# A nanobody against a 14-3-3 domain

The target, a 14-3-3 domain-containing protein from bony vertebrates: MEKTKTELRDNCNDVLSLLEKFFIPNASQEESKVFYLKMKGDYYCYLTEVTAGDDKKGIMDQSQQAYQEAFEISKKEMQPTYPIRLGLALNFSVFY

The starting nanobody: EVQLVESGGGLVQAGGSLRLSCVASGIGASLEIAAWYRQPPGNERDWVATIFRSDTNYADSVKGRFTVSRDNAKNTLYLQMNSLEPEDTATYYCWDLLRLIWGQGTLVTVSS

Predicted complex (target, then binder):
């Protein structure tokens, strides 16, 4: 349990760093950017599971922002039936 | 259930080249978004390269020398390493970023 929480936290931070530093700024296609932003939302969500107290709210806000941005891009650039857009709608509904 | 197996490591002289492979196997195996990391002896794992579709990124220390690529038909990730230096000596790991799983690693030793 404790080893798994530490591993999850470290892995989430590594993934989030790569997404923010390299993947999102260098995305050449809007579909790739949507995928990366969905991952960002997912990994912040995972991070809340291993974060306690007052820090949790800020991490939840970051997750919501990433999903919201992904969803807005997907509405403009992708048809409603694309699998990633359907996945975003499901994940986003957790907040509403 | 999904396993990652690295191979292609070995002993090589400085200035030489190696190509590492990482094969993903198991039910639902894929390498949709993946990375290479390396762990020099006595040190922590360091990021080397990432790939998703045609988007590739590299650590500054390997830019111009290393190339990551993927063969989707074989569920295989490659790392072509050229102009190797002794500082590249490390155990190299592939990492599936979606499943958060690591391979067992393959050792690369670069001699002077």
């Amino acid at each position: 349990m404790e080893k798994t929480k530490t591993e999850l936290r470290d892995n989430c931070n590594d993934v989030l760093s790569l997404l923010e530093k390299f993947f999102i700024p260098n995305a050449s296609q809007e579909e790739s950017k949507v995928f990366y932003l969905k991952m960002k939302g997912d990994y912040y969500c995972y991070l809340t599971e291993v974060t306690a107290g007052d820090d949790k709210k800020g991490i939840m806000d970051q997750s919501q922002q990433a999903y919201q941005e992904a969803f807005e891009i997907s509405k403009k650039e992708m048809q409603p039936t694309y699998p990633i857009r359907l996945g975003l709608a499901l994940n986003f509904s957790v907040f509403y | 259930e999904v396993q990652l197996v690295e191979s292609g490591g070995g002993l090589v002289q400085a200035g030489g080249s190696l190509r590492l492979s990482c094969v993903a196997s198991g039910i639902g195996a894929s390498l949709e978004i993946a990375a290479w990391y390396r762990q020099p002896p006595g040190n922590e794992r360091d990021w080397v390269a990432t790939i998703f579709r045609s988007d590739t990124n590299y650590a500054d220390s390997v830019k111009g020398r290393f190339t990551v690529s993927r063969d989707n038909a074989k569920n295989t990730l490659y790392l072509q390493m050229n102009s190797l230096e002794p500082e590249d000596t490390a155990t190299y790991y592939c990492w599936d970023l979606l499943r958060l799983i690591w391979g067992q690693g393959t050792l690369v030793t670069v001699s002077s």

The site is largely helical. It presents nonpolar target residues (Val15, Leu18, Phe22, Phe23, Phe35, Met39), the tyrosines Tyr36, Tyr43 and Tyr46, polar groups such as Asn11 and Asp14, and a loop containing Asn26, Ala27 and Ser28. Numbering runs sequentially along each chain and follows no antibody scheme.

All structures and effects on binding described here are predictions, and none has been measured. Each design is compared with the parent sequence, the best one up to that point. The first parent is the starting nanobody, which cannot be placed reliably on the target, so its residues have no assignable contacts.

## R53L

Leucine replaces the long, positively charged Arg53 in the binder's CDR2. The modelled interface deteriorates, and the nanobody's position remains uncertain, leaving no contacts to explain why.

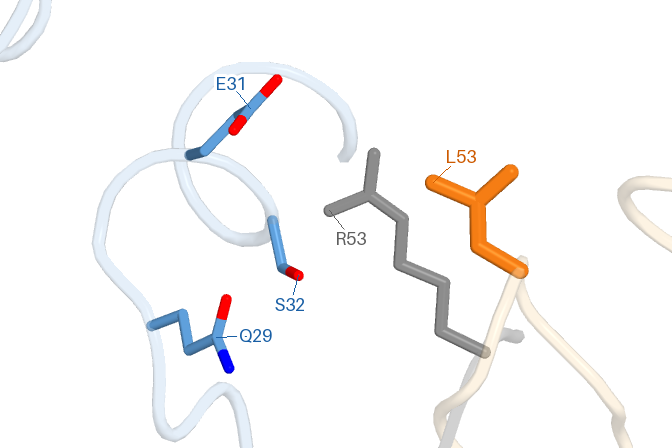
R53L near target Gln29, Glu31 and Ser32, with the old side chain gray, the new one orange and target residues blue. In every panel, a dashed line is a polar contact in that particular model; the discussion ignores those that don't recur across predictions.

## D55L

Also in CDR2, the binder's Asp55 gives way to a nonpolar side chain of similar size. This is predicted to be damaging. No definite binding mode emerges, though the loss of polarity is one possible cause.

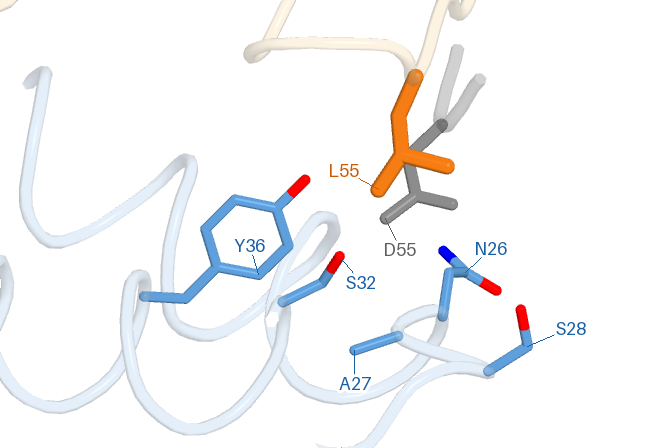
D55L near the target's Asn26, Ser28 and Tyr36.

## D55N

Asparagine keeps the shape of binder Asp55 and can form hydrogen bonds, but has no charge. The mutation is expected to hurt. The complex is still ill-defined, and a neutral amide appears to be no substitute for the carboxylate.

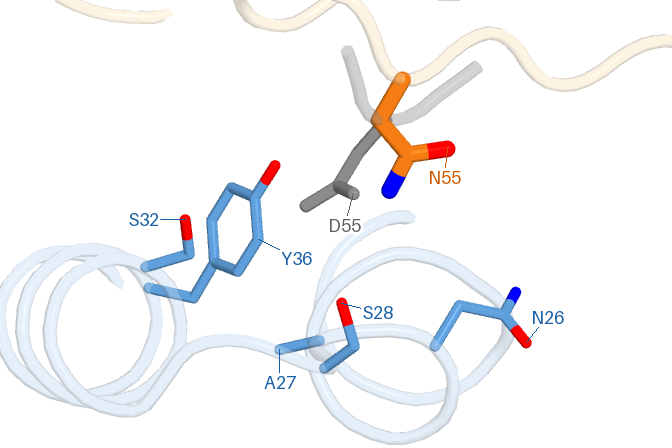
D55N beside target Ala27, Ser28 and Tyr36.

## I33L + L100R

This design moves the side-chain branch of the binder's Ile33, in CDR1, and puts a positive charge in place of Leu100, in CDR3. The modelled interface deteriorates. Placement stays unreliable, and the two effects cannot be separated here.

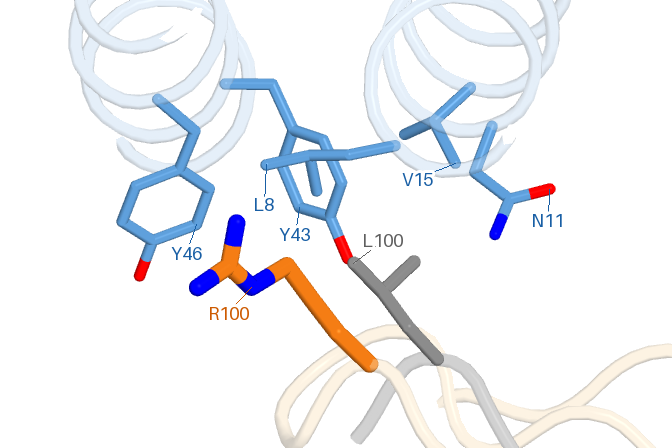
L100R among target Asn11, Tyr43 and Tyr46.

## I33N + W95E

Two hydrophobic binder residues become polar: Ile33 turns into an amide and Trp95, in CDR3, into an acid. The pair is predicted to be damaging, with no settled orientation. Losing nonpolar surface could matter, but neither mutation can be singled out.

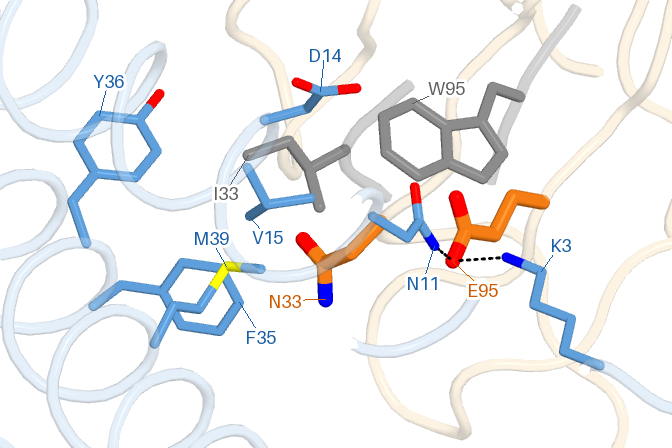
W95E and I33N with target Asn11, Val15, Phe35 and Met39.

## F52L + D55Y

The binder's CDR2 loses an aromatic ring at Phe52 and gains one in place of Asp55. Together these mutations are expected to hurt. The resulting arrangement is too uncertain to suggest a reason.

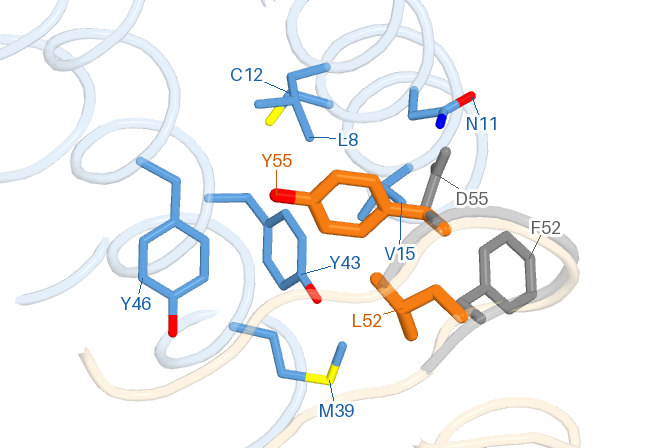
F52L and D55Y near target Val15, Met39 and Tyr43, with the old binder laid onto the new pose.

## I33L

The swap of binder Ile33 for its isomer now comes alone. The modelled interface deteriorates and remains unresolved. Side-chain shape may matter here, and the earlier result with I33L + L100R need not reflect on arginine.

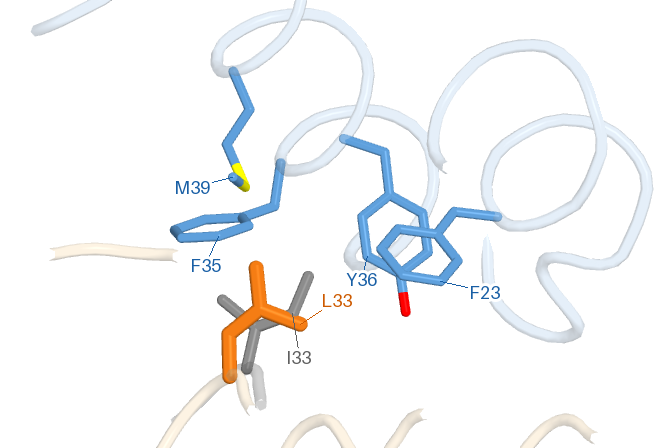
I33L beside target Phe23, Phe35, Tyr36 and Met39.

## F52W

Tryptophan enlarges the aromatic side chain of binder Phe52. It is predicted to be damaging. The nanobody finds no clear footing, so extra ring area alone does not seem to supply what is missing.

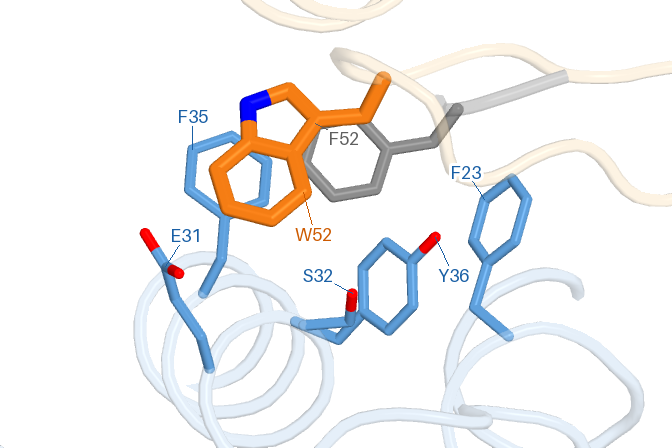
F52W among target Phe23, Ser32, Phe35 and Tyr36.

## D55L + W95Q

Leucine again replaces binder Asp55, this time with glutamine in place of Trp95. The combination is expected to hurt, and its contacts cannot be trusted. Since D55L is also unfavorable alone, this says little about glutamine.

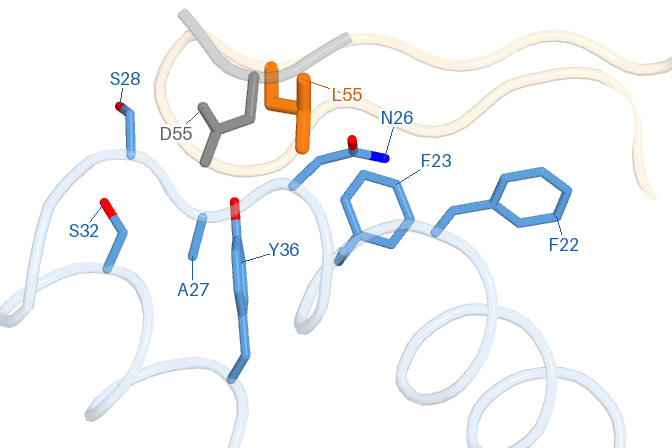
D55L near target Phe23, Asn26, Ser28 and Tyr36.

## D55S

A short, neutral hydroxyl side chain replaces binder Asp55. The modelled interface deteriorates, again without a dependable geometry. As with asparagine, polarity alone appears insufficient.

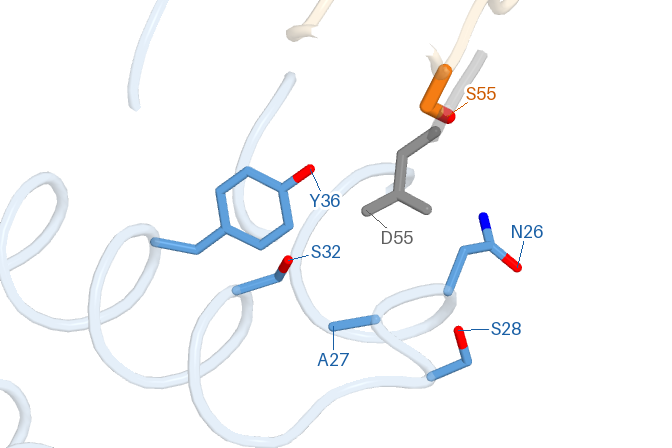
D55S beside the target's Ser28, Ser32 and Tyr36.

## F52Y

Tyrosine adds a hydroxyl to the ring of binder Phe52. The modelled interface improves greatly, and this design becomes the parent sequence.

The nanobody now takes up a well-defined position, with its Tyr52 against target Phe23, Ser32, Phe35 and Tyr36. A ring suits these mostly aromatic surroundings, and a polar tip may suit the edge near Ser32 better than phenylalanine or the bulkier tryptophan does. No hydrogen bond from the hydroxyl is identified, however, so the contacts do not fully explain the size of the gain.

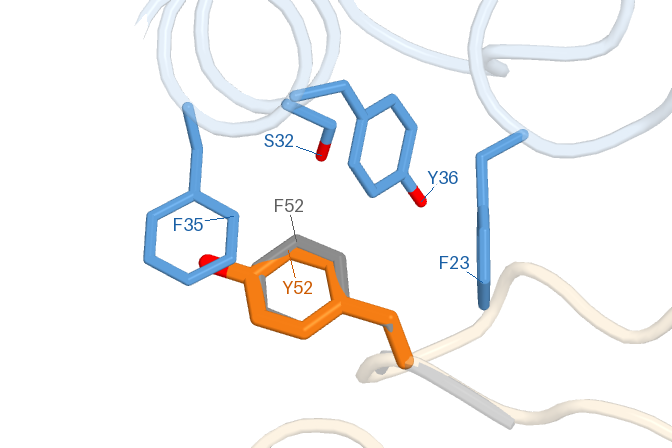
F52Y against target Phe23, Ser32, Phe35 and Tyr36.

## N57E

Asn57, in the binder's CDR2, rests on target Phe22 and hydrogen-bonds to Asn26. Changing it to glutamate is predicted to be severely damaging, and the defined binding mode is lost. Glutamate is longer, cannot donate a side-chain hydrogen bond and would bring charge next to a nonpolar ring, any of which could be responsible.

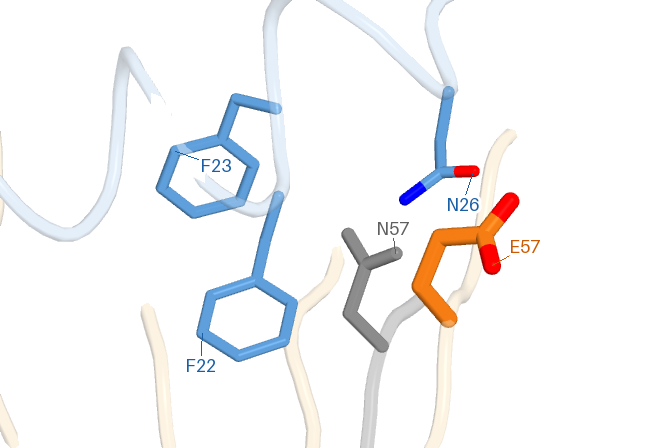
N57E near target Phe22, Phe23 and Asn26.

## D55E

In the parent, binder Asp55 touches target Ala27 and hydrogen-bonds to Tyr36 and to both the backbone and side chain of Ser28. Glutamate extends the same charge by a methylene. The mutation is expected to hurt.

Glu55 keeps those interactions, lies closer against Ser28 and adds a hydrogen bond to target Ser32, while binder Glu32 reaches target Phe35. But binder Tyr52 leaves target Phe23, and binder Leu97 leaves target Val15. The longer side chain may shift the nanobody at a cost to packing, so an added hydrogen bond need not mean a better interface.

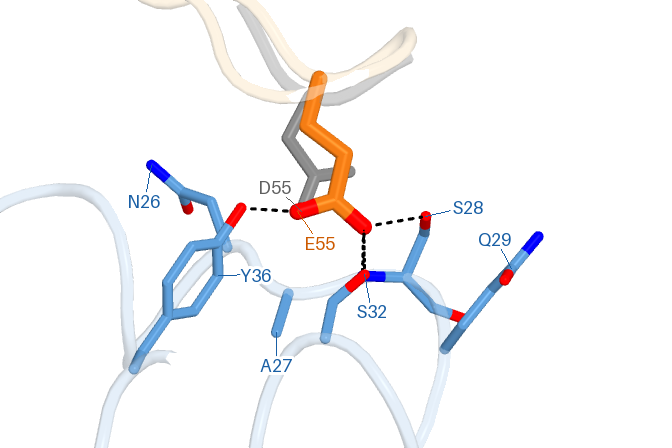
D55E with target Ala27, Ser28, Ser32 and Tyr36.

## T50Y

The small Thr50 of the binder's CDR2 sits against target Leu18 and Phe23. With tyrosine in its place, the modelled interface deteriorates sharply. The nanobody can no longer be positioned with any certainty, probably because this spot lacks room for a ring.

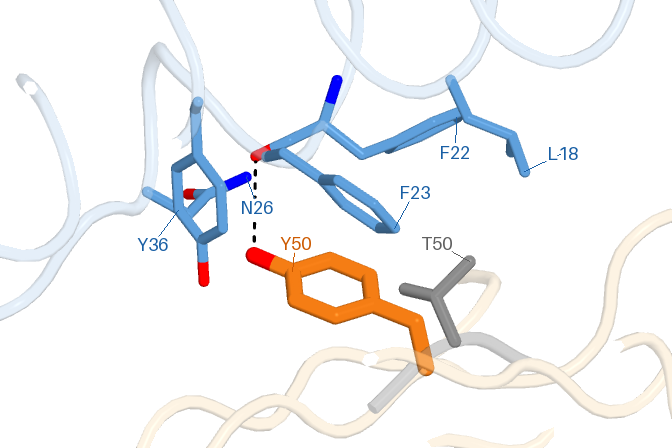
T50Y near target Leu18, Phe22 and Phe23.

## L100A

Binder Leu100 contacts target Asn11 and Tyr43. Trimming it to alanine is predicted to be highly damaging.

Ala100 touches target Tyr43 and Tyr46, and the effects spread to CDR2: binder Tyr52 loses target Phe23, while binder Asp55 loses Ala27 and its hydrogen bond to the Ser28 backbone. A longer side chain at position 100 may help hold the whole nanobody in register.

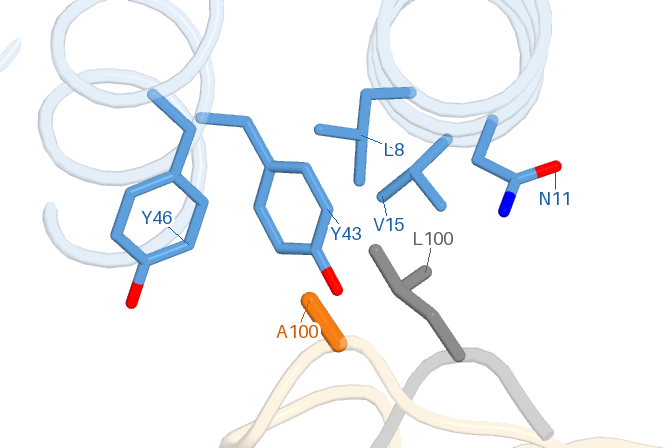
L100A among target Asn11, Tyr43 and Tyr46.

## L100D

Aspartate, close to leucine in size but negatively charged, now replaces the binder's Leu100 beside target Asn11 and Tyr43. This is expected to hurt badly, and the complex loses its definition. A short carboxylate would probably shed water here while offering little surface to the tyrosine ring.

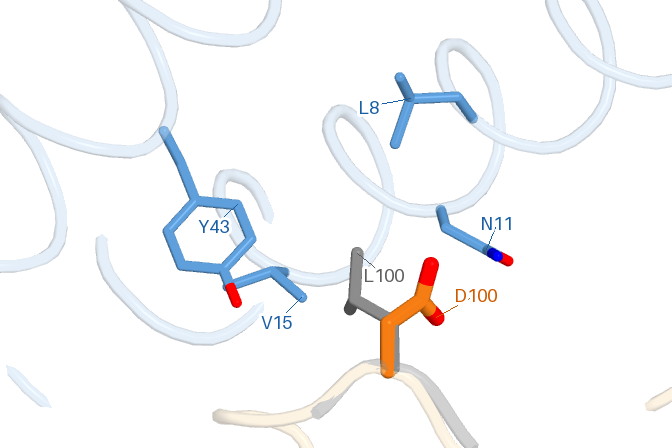
L100D near target Asn11, Val15 and Tyr43, with the variant laid onto the earlier design's pose.

## S54E + L100R

Ser54 in the binder's CDR2 only grazes target Ser28, while binder Leu100 lies against target Asn11 and Tyr43. Replacing them with glutamate and arginine, respectively, is predicted to be advantageous, and both pass into the parent sequence.

Glu54 hydrogen-bonds to target Ser28 and Gln29, and Arg100 lies along target Tyr43 and Tyr46. Unlike alanine or aspartate, arginine has a long hydrocarbon stem and a flat cationic end, both suited to aromatic rings. Elsewhere, the binder's framework Tyr37 gains a hydrogen bond to target Asp14, its Asn57 reaches target Phe23 and its Leu97 reaches target Met39. In exchange, binder Ile33 and Tyr52 leave target Phe23, and binder Thr50 leaves target Leu18. Neither mutation is tested alone, so the credit belongs to the pair.

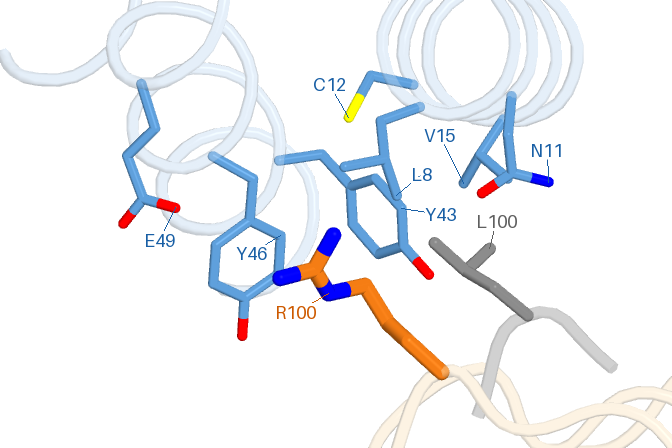
L100R with target Asn11, Tyr43, Tyr46 and Glu49.

## W95F

The binder's Trp95 leans on target Asn11. With the smaller ring of phenylalanine, the modelled interface improves, and the mutation is carried forward.

Phe95 makes only glancing contact with target Asn11, Val15 and Tyr43, so direct packing hardly explains the gain. It may relieve crowding while keeping the hydrophobic character absent from the earlier glutamate and glutamine designs, though each of those carries a second mutation.

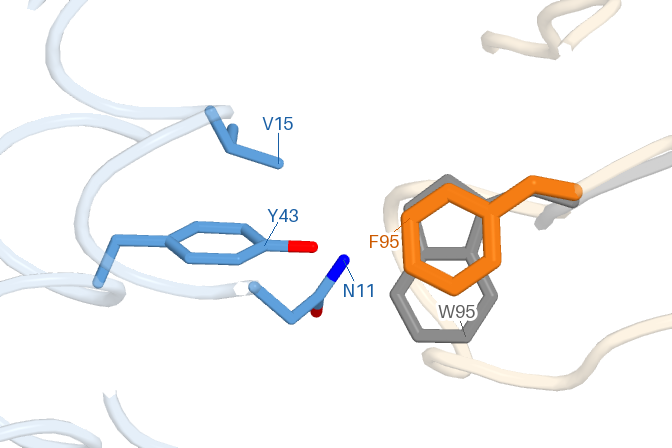
W95F near target Asn11, Val15 and Tyr43.

## R53G

Binder Arg53 only brushes target Glu31. Replacing it with glycine is predicted to be very damaging, and the nanobody's placement becomes uncertain again.

So light a contact does not account for this. Glycine may loosen the loop that presents Tyr52 and Asp55. Alternatively, the positive charge may matter near the target's acid, which would also fit the result with leucine.

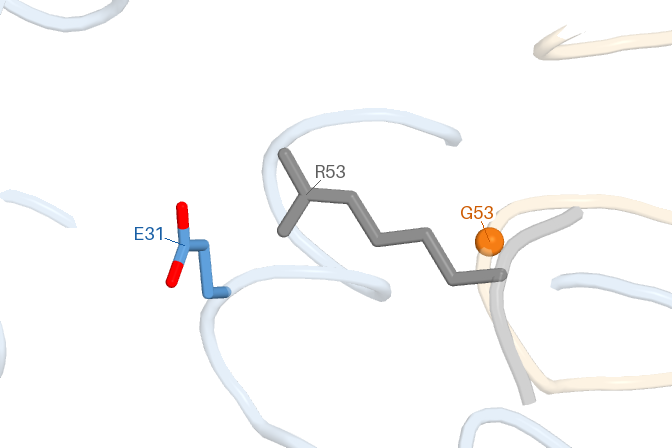
R53G near target Glu31, with the variant laid onto the earlier design's pose.

## F52Y + S54E + W95F + L100R

The best design overall carries these four mutations: EVQLVESGGGLVQAGGSLRLSCVASGIGASLEIAAWYRQPPGNERDWVATIYREDTNYADSVKGRFTVSRDNAKNTLYLQMNSLEPEDTATYYCFDLLRRIWGQGTLVTVSS

Its modelled interface is greatly improved over the start and is predicted with confidence.

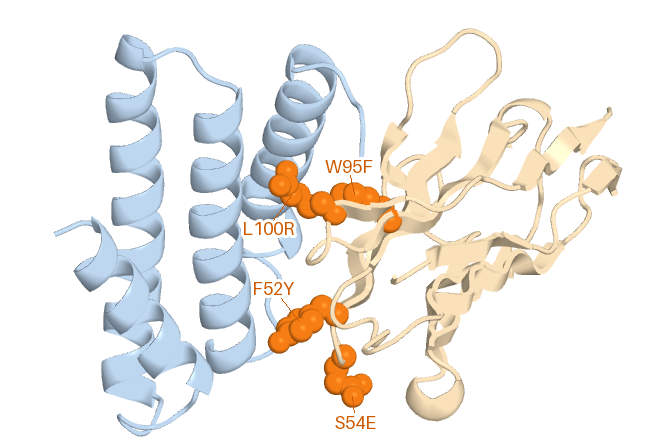
The final complex, with the target pale blue, the binder pale orange and side chains that differ from the start shown as orange spheres.

## What the target wants

The predictions favor a binder that covers the target's aromatic and nonpolar helical surface. Binder Tyr52 meets target Ser32, Phe35 and Tyr36, and does better than phenylalanine or tryptophan. The branched binder residues Ile33, Leu97 and Leu98 gather around target Met39, with Ile33 and Leu98 joining binder Glu32 on target Phe35. The framework contributes too, placing Trp47 on target Leu18 and Phe22, beside a small residue, binder Thr50, on target Phe23.

Around this core, the models favor polar groups of the right length. Binder Asp55 hydrogen-bonds to target Ser28 and Tyr36, binder Asn57 to target Asn26, binder Tyr37 to target Asp14, and the backbone of binder Leu97 to target Tyr43. Binder position 100 appears to need a substantial side chain against target Tyr43, and position 95 prefers phenylalanine to tryptophan. Arg100 is supported only together with Glu54, whose hydrogen bonds are not evident in the final model.

On the binder, the predictions argue against a large ring at position 50, glutamate at 57, alanine or aspartate at 100, and any of the tested replacements for Ile33, Arg53 or Asp55, though those made before the complex takes shape are weaker evidence.